Mutating a nanobody against a SpoVT-AbrB domain-containing protein

The surface that the nanobody covered on its target, a SpoVT-AbrB domain-containing protein, consisted mainly of strands and loops, with exposed aromatic side chains lying among charged ones. All structures and outcomes described here reflect how a structure prediction model saw the interface, and none was measured in a laboratory.

Target sequence: MSGDKKKKTKRTVKGQLVLKTFARTTKSESLGVYLQTAEESFLIRPAAGNPFMDNPLAALAGKFIEATGRKSDYVFFADSWKEIPEDEAR

Starting nanobody sequence: QVQLVESGGGLVQPGGSLRLSCAASGRLFSWIMINWVRQPPGKGLEWVSGIHWSDYYWVYADSVEGRFTIIRDNDKKMVYLQMTSLKTEDTAVYYCAKDDVRNVRRTSRGLSEGQGTQVTVSS

Predicted complex (target, then binder):
């Protein structure tokens, strides 16, 4: 679509951060940060989209978080996040 | 192979407006964001805004939100940055760069390939 329509709806998600390979190129593999929720698994990164910094959520791999942001296609762009106990993420 | 070419910079007074253009040649994929980044005099690169190539998602740095608008035209393979209420601190060379939103790793190598477009905000 060539014009702007509606911005994606903000929502809050909870789950476990997991690192997985995603690239299918012949030259290199790429590592993505995924949030595994009770219903689905999707890529997650800070909403800022800053191409000069590695995704800081990678440092929280294995941990459970609550994140607020917008999901676009298969990526959740997080405006904010915090670590939560596992029993709160279920 | 995708190449991005910036244009539209210039000299403008504080409070003024400019529209920057980013022309893409080659194929862009649904997981690509096009970003505007800028380099103020004597400083490092600063991210400004990004827009998803094929979905309804865009985002701004706090310092420009409400003043800048990022616009996508997939048919013309163009991304624009409409700048209003310009301030002297917006003075910089502006670049557009592609970003694979799937990747945890930074994409800084692609940002140094363009010439950029100079924006100077001065009275």
């Amino acid at each position: 679509m060539s014009g702007d329509k509606k911005k994606k709806t903000k929502r809050t998600v909870k789950g476990q951060l997991v690192l997985k390979t995603f690239a299918r190129t012949t030259k290199s593999e790429s590592l993505g940060v995924y949030l595994q929720t009770a219903e689905e698994s999707f890529l997650i990164r800070p909403a800022a989209g800053n191409p000069f910094m590695d995704n800081p959520l990678a440092a929280l791999a294995g941990k459970f978080i609550e994140a607020t942001g917008r999901k676009s296609d298969y990526v959740f762009f997080a405006d904010s996040w915090k670590e939560i106990p596992e029993d709160e993420a279920r | 192979q995708v190449q991005l070419v910036e244009s539209g910079g210039g000299l403008v007074q504080p409070g003024g407006s400019l529209r920057l253009s980013c022309a893409a040649s080659g194929r862009l994929f649904s997981w690509i964001m096009i970003n505007w980044v800028r380099q103020p005099p004597g400083k490092g690169l600063e991210w400004v805004s990004g827009i998803h190539w094929s979905d309804y998602y865009w985002v701004y740095a706090d310092s420009v939100e409400g003043r800048f608008t990022i616009i996508r035209d997939n048919d013309k393979k163009m991304v624009y940055l409409q700048m209003t209420s310009l301030k002297t601190e917006d003075t910089a060379v502006y670049y557009c760069a592609k970003d694979d939103v799937r990747n945890v790793r930074r994409t800084s190598r692609g940002l140094s390939e363009g010439q950029g477009t100079q924006v100077t905000v001065s009275s």

Residues are numbered sequentially along each chain, not by an antibody scheme. The nanobody's framework residues V37, L45 and W47 met the target loop running from A48 to F52. Its second binding loop lay near target S72 and D73, and its long third loop reached across target F22, L31 and R45. Every mutation was made in the nanobody, and each variant was compared with the parent sequence, meaning the best design up to that point.

The first variant carried R102K, in the third loop, where the arginine rested against target F22, L43 and Y74. It ranked lower than the parent sequence and was set aside. No reliable bound arrangement emerged. Since lysine retains the positive charge, the reach or flat guanidinium group of arginine may have mattered against this largely aromatic patch.

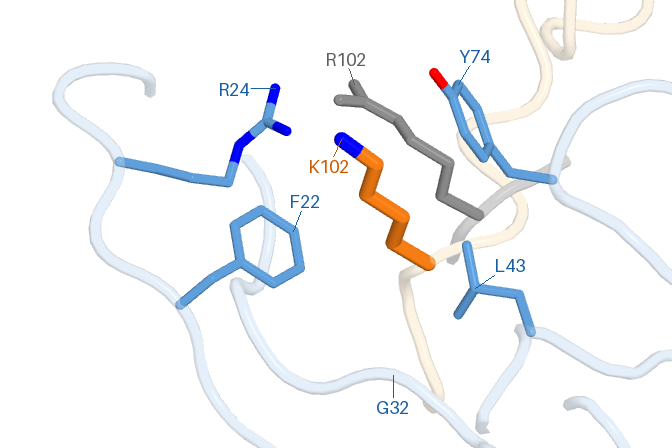
R102K is shown near target F22, L43 and Y74, with the old side chain gray, the new one orange and target residues blue. Here and below, any dashes link polar atoms that lie close in one sampled model; the discussion ignores those that don't recur across predictions.

The next variant combined N35I, R102K and R106K. Framework residue N35 grazed target G49, R102 lay on the patch just described, and R106 contacted target P51, F52 and M53 while making a backbone hydrogen bond to D54. The combination scored below the parent sequence and was dropped. It could not be placed with confidence, but R102K alone had done the same, so the effects of the other mutations remained unknown.

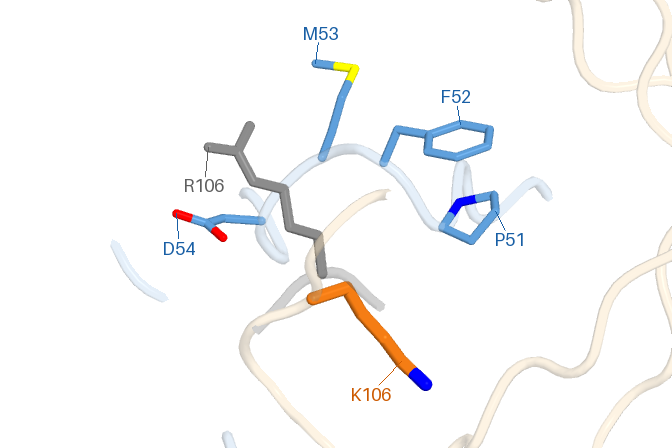
R106K is shown with target P51, F52, M53 and D54.

In the first binding loop, S30Y replaced a serine that only brushed target D73. The ranking was essentially unchanged, and serine stayed. The tyrosine leaned on target Y74, but binder M33 lost contact with target F77, and binder H52 and Y57 lost interactions with target S72. The gain and the losses may have cancelled.

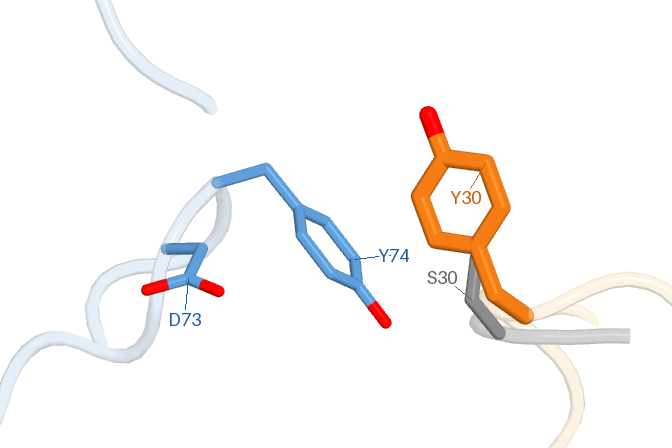
S30Y is shown beside target D73 and Y74.

D100Y changed a third-loop aspartate that had only marginal contact with target F22 and R45. This variant was predicted to bind worse and was not kept. It gave no dependable complex to inspect. Loss of the charge or addition of a bulky ring might have disturbed the loop's shape.

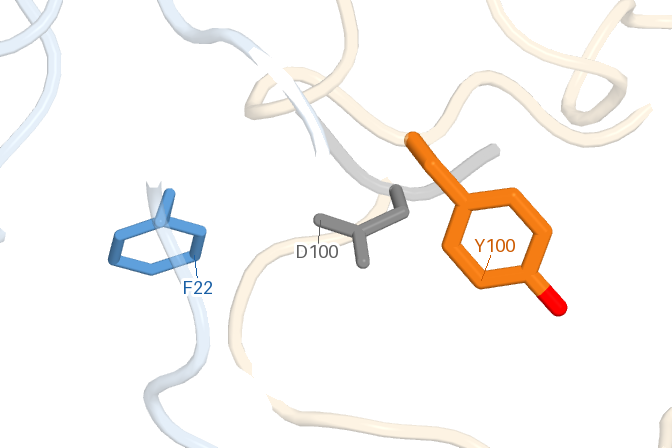
D100Y is shown with target F22.

The neighbouring valine, mutated in V101E, sat against target R45, V75 and F77. The variant ranked lower, so valine remained. Its position on the target was uncertain. Although glutamate could in principle pair with target R45, a charge was probably unwelcome beside the nonpolar V75 and F77.

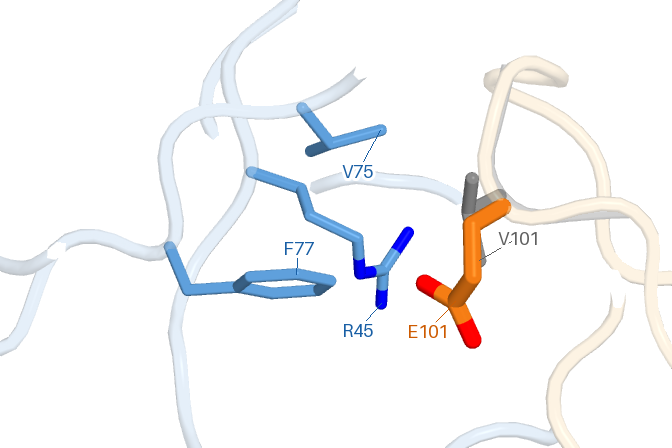
V101E is shown with target R45, V75 and F77.

D55H, W58Y and N103D were introduced together. In the second loop, D55 formed a salt bridge with target K8 and hydrogen bonds to target S72 and the backbone of D73, although it also lay near the negative charge of D73. Binder W58 touched target K7, and binder N103 touched target F22. Scoring below the parent sequence, the variant was discarded. With no trustworthy placement and no mutation tested alone, the cause could not be assigned.

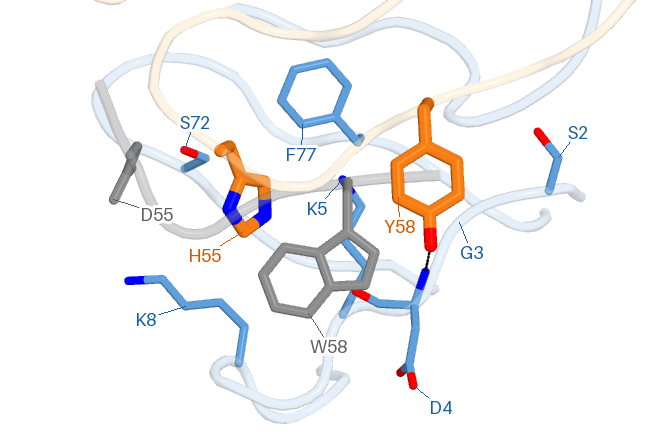
D55H and W58Y are shown with target residues including K5, K8, S72 and F77.

R102E reversed the charge of the arginine that lay on target F22, L43 and Y74. Predicted binding was worse, and arginine was retained. Again the model found no convincing complex. Because both a positive and a negative replacement fell short, the shape of arginine seemed to supply something that charge alone did not.

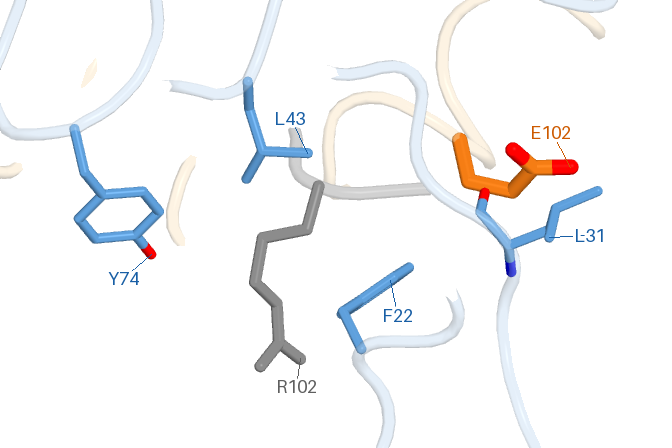
R102E, laid onto the earlier design's pose, is shown with target F22, L31, L43 and Y74.

Further along the third loop, R105Y replaced an arginine that scarcely reached target D54. The variant scored about level with the parent sequence and was not adopted. Its ring lay against target L31 and D54, but these added contacts apparently contributed little.

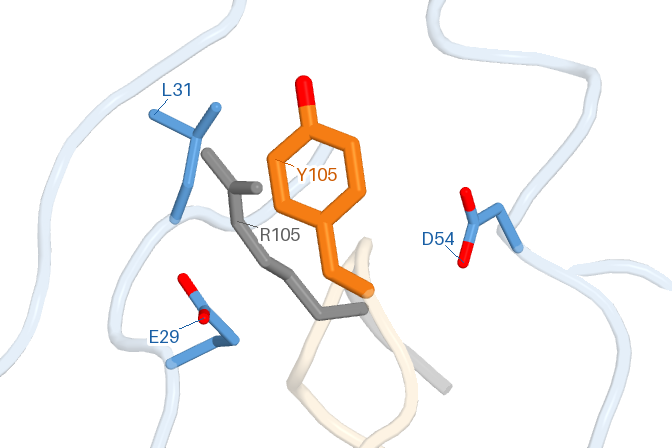
R105Y is shown near target E29, L31 and D54.

S108L put leucine in place of a third-loop serine in glancing contact with target P51. The ranking hardly moved, and the parent sequence stood. Leucine met target P51 and F52, and binder R106 gained contact with target R45. However, binder H52 and D55 lost their hydrogen bonds to target S72, and D55 lost its salt bridge to target K8, possibly offsetting the new nonpolar contacts.

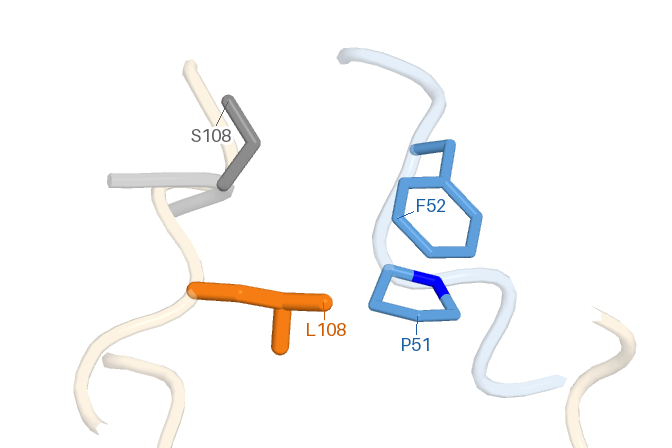
S108L is shown with target P51 and F52.

Near the end of the third loop, L111P replaced a leucine that touched target F52. This variant ranked higher and became the parent sequence. Proline made no consistent contact with the target, but elsewhere binder H52 settled against target S72, and binder Y56 against target K6. Proline restricts the backbone, so it may have favored a suitable loop conformation. The local contacts alone did not explain the gain.

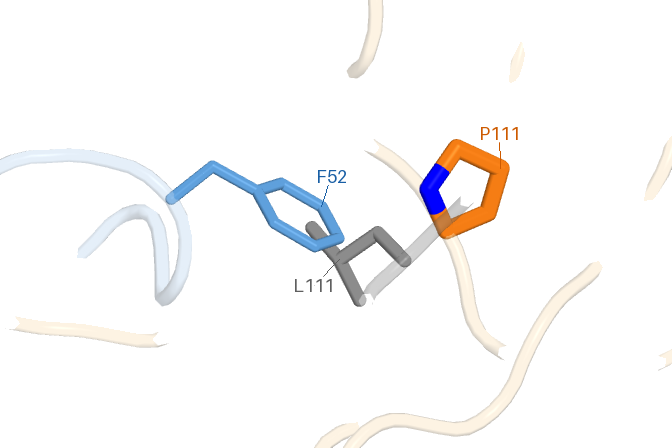
L111P is shown near target F52, with the old binder laid onto the new pose.

H52M altered a histidine at the start of the second loop, which hydrogen-bonded to target S72 and lay against both S72 and D73. The variant was predicted to bind better, and the mutation was carried forward. Methionine contacted target F77 instead, while binder S30 and W31 engaged target Y74 and some contacts of binder Y56, Y57 and V104 lapsed. A flexible nonpolar side chain on an exposed aromatic ring was plausibly worth more than the former hydrogen bond.

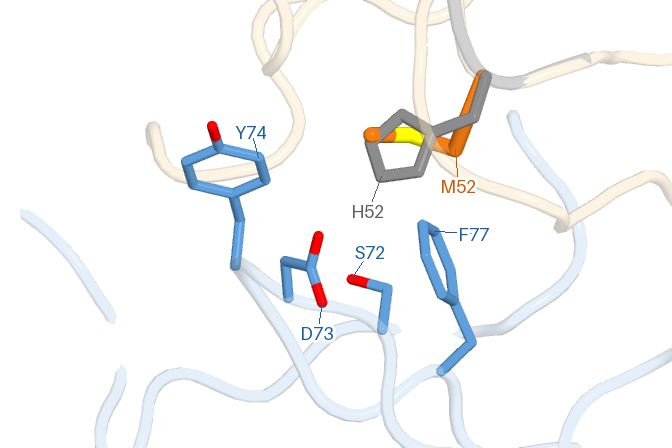
H52M is shown with target S72, D73, Y74 and F77.

Nearby, Y57L replaced a tyrosine that now rested on the target's strand residues R70 and F77. It scored below the parent sequence and was rejected. Leucine reached the same partners, and binder A97 gained contact with target F52, but binder D55 and V104 fitted less closely against target D73 and N55, respectively. A branched side chain may have matched the flat groups of arginine and phenylalanine less well than a ring did.

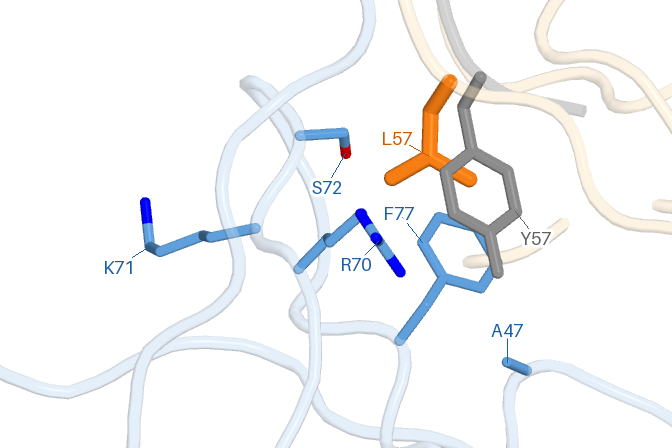
Y57L is shown with target A47, R70, S72 and F77.

Y57F removed only the hydroxyl from that same tyrosine on target R70 and F77. The variant ranked higher and took over as the parent sequence. Phenylalanine kept both partners. The changes at binder A97 and V104 matched those seen with leucine, so they could not account for the opposite outcomes. Together, the two variants suggested that this site preferred an aromatic ring without a polar tip.

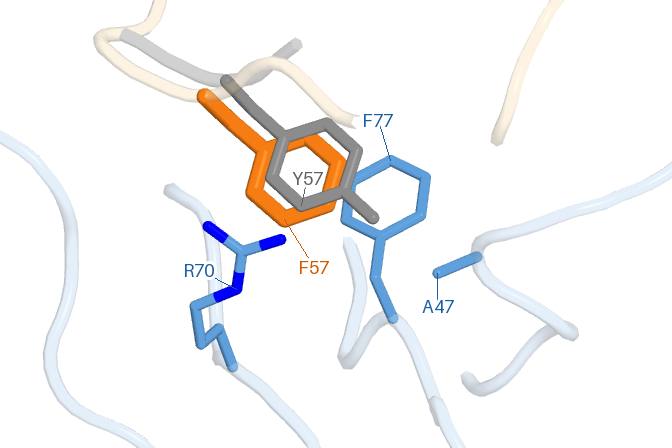
Y57F is shown with target A47, R70 and F77.

D100N exchanged the aspartate at the fringe of target F22 and R45 for a neutral residue of similar size. It ranked far lower, and aspartate stayed. Asparagine still skimmed target R45, while binder N103 lost contact with target F22, a small change for so large a drop. Both replacements tried at position 100 removed the negative charge, which may have helped organize the arginine-rich third loop.

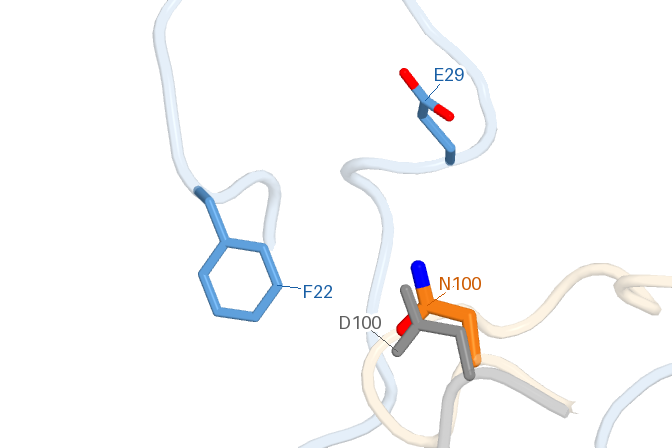
D100N is shown near target F22 and E29.

Another variant combined D55M, R106K and G110F. Binder D55 still bonded to target K8, S72 and the backbone of D73, close to that residue's like charge. Binder R106 lay along target P51 to D54 and near the positive R45, while binder G110 just reached target F52. The combination scored above the parent sequence, and all three mutations were kept.

Methionine gave up the polar bonds and stretched along target S72, D73, Y74 and V75. Lysine preserved the arginine's interactions except that with target P51, and F110 remained at the margin of target F52. Elsewhere, binder W47 gained contact with target N50, binder I51 and Y56 met target M1, and binder S30 and W31 left target Y74. Relief of the repulsion from target D73 was a plausible contribution, but no variant separated the three effects.

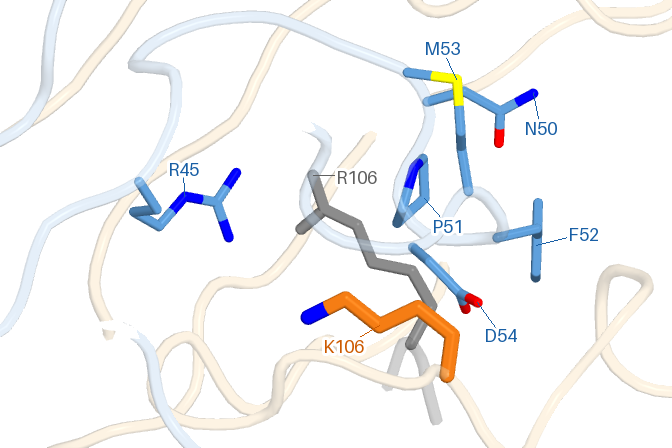
R106K is shown with target R45, P51, F52, M53 and D54.

N35L, V59Q and N103H were then made together. Binder N35 touched target P51, binder V59 lay on target A47 and A48, and binder N103 met target F22. The variant was predicted to bind far worse and was not retained. L35 and H103 kept the old partners, while Q59 lost target A48 and formed a hydrogen bond to target R70. Binder W47 and Y56 also parted from target N50 and K6, respectively. These modest shifts did not clearly explain the large decline or single out a mutation.

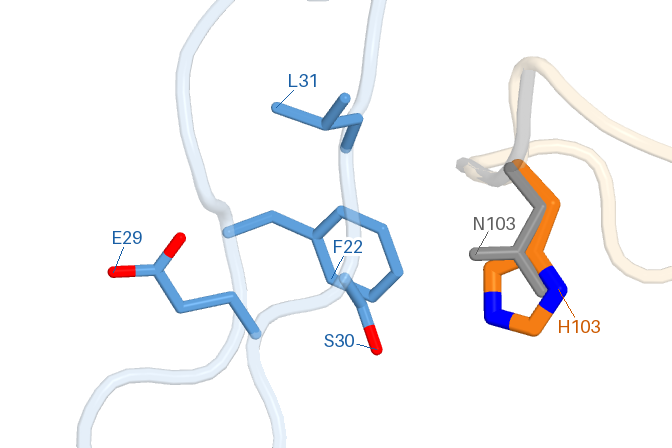
N103H is shown with target F22, E29, S30 and L31.

The best design overall therefore carried H52M, D55M, Y57F, R106K, G110F and L111P. It ranked far higher than the starting nanobody, and its interface was predicted with confidence.

Final nanobody sequence: QVQLVESGGGLVQPGGSLRLSCAASGRLFSWIMINWVRQPPGKGLEWVSGIMWSMYFWVYADSVEGRFTIIRDNDKKMVYLQMTSLKTEDTAVYYCAKDDVRNVRKTSRFPSEGQGTQVTVSS

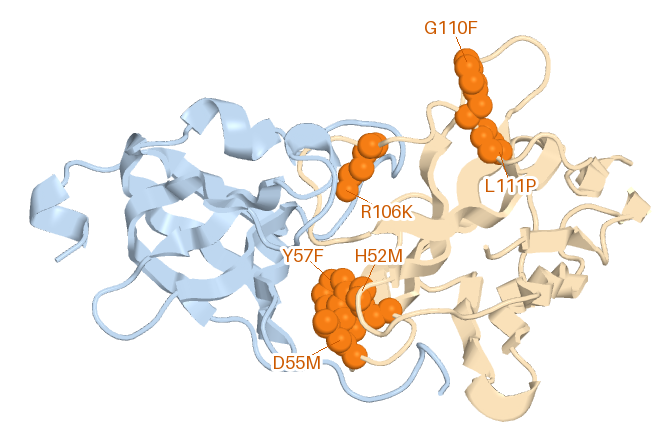
The whole final complex is shown with the target pale blue, the binder pale orange and the side chains that differ from the start as orange spheres.

Taken together, the predictions favored a binder that covered the target's exposed phenylalanines with nonpolar side chains. Around target F77, this meant methionine at binder position 52 and phenylalanine at 57, alongside M33. Binder V37, L45 and W47 covered the target loop bearing F52, binder V104 made backbone hydrogen bonds with target L31 and N55, and binder W58 lay along the target's N-terminal segment, although none of these was tested alone. In the third loop, the favored pattern was aspartate at 100, a small nonpolar valine at 101 and arginine at 102, next to the salt bridge between binder D99 and target R45. Proline was preferred at 111, whereas M55, K106 and F110 were supported only as a set.

The predictions argued against removing the charge at binder position 100, placing glutamate at 101, exchanging R102 even for lysine, or trading the ring at 57 for leucine. Both combinations that altered N103 also ranked lower, and larger or aromatic side chains at 30, 105 and 108 added local contacts without improving predicted binding.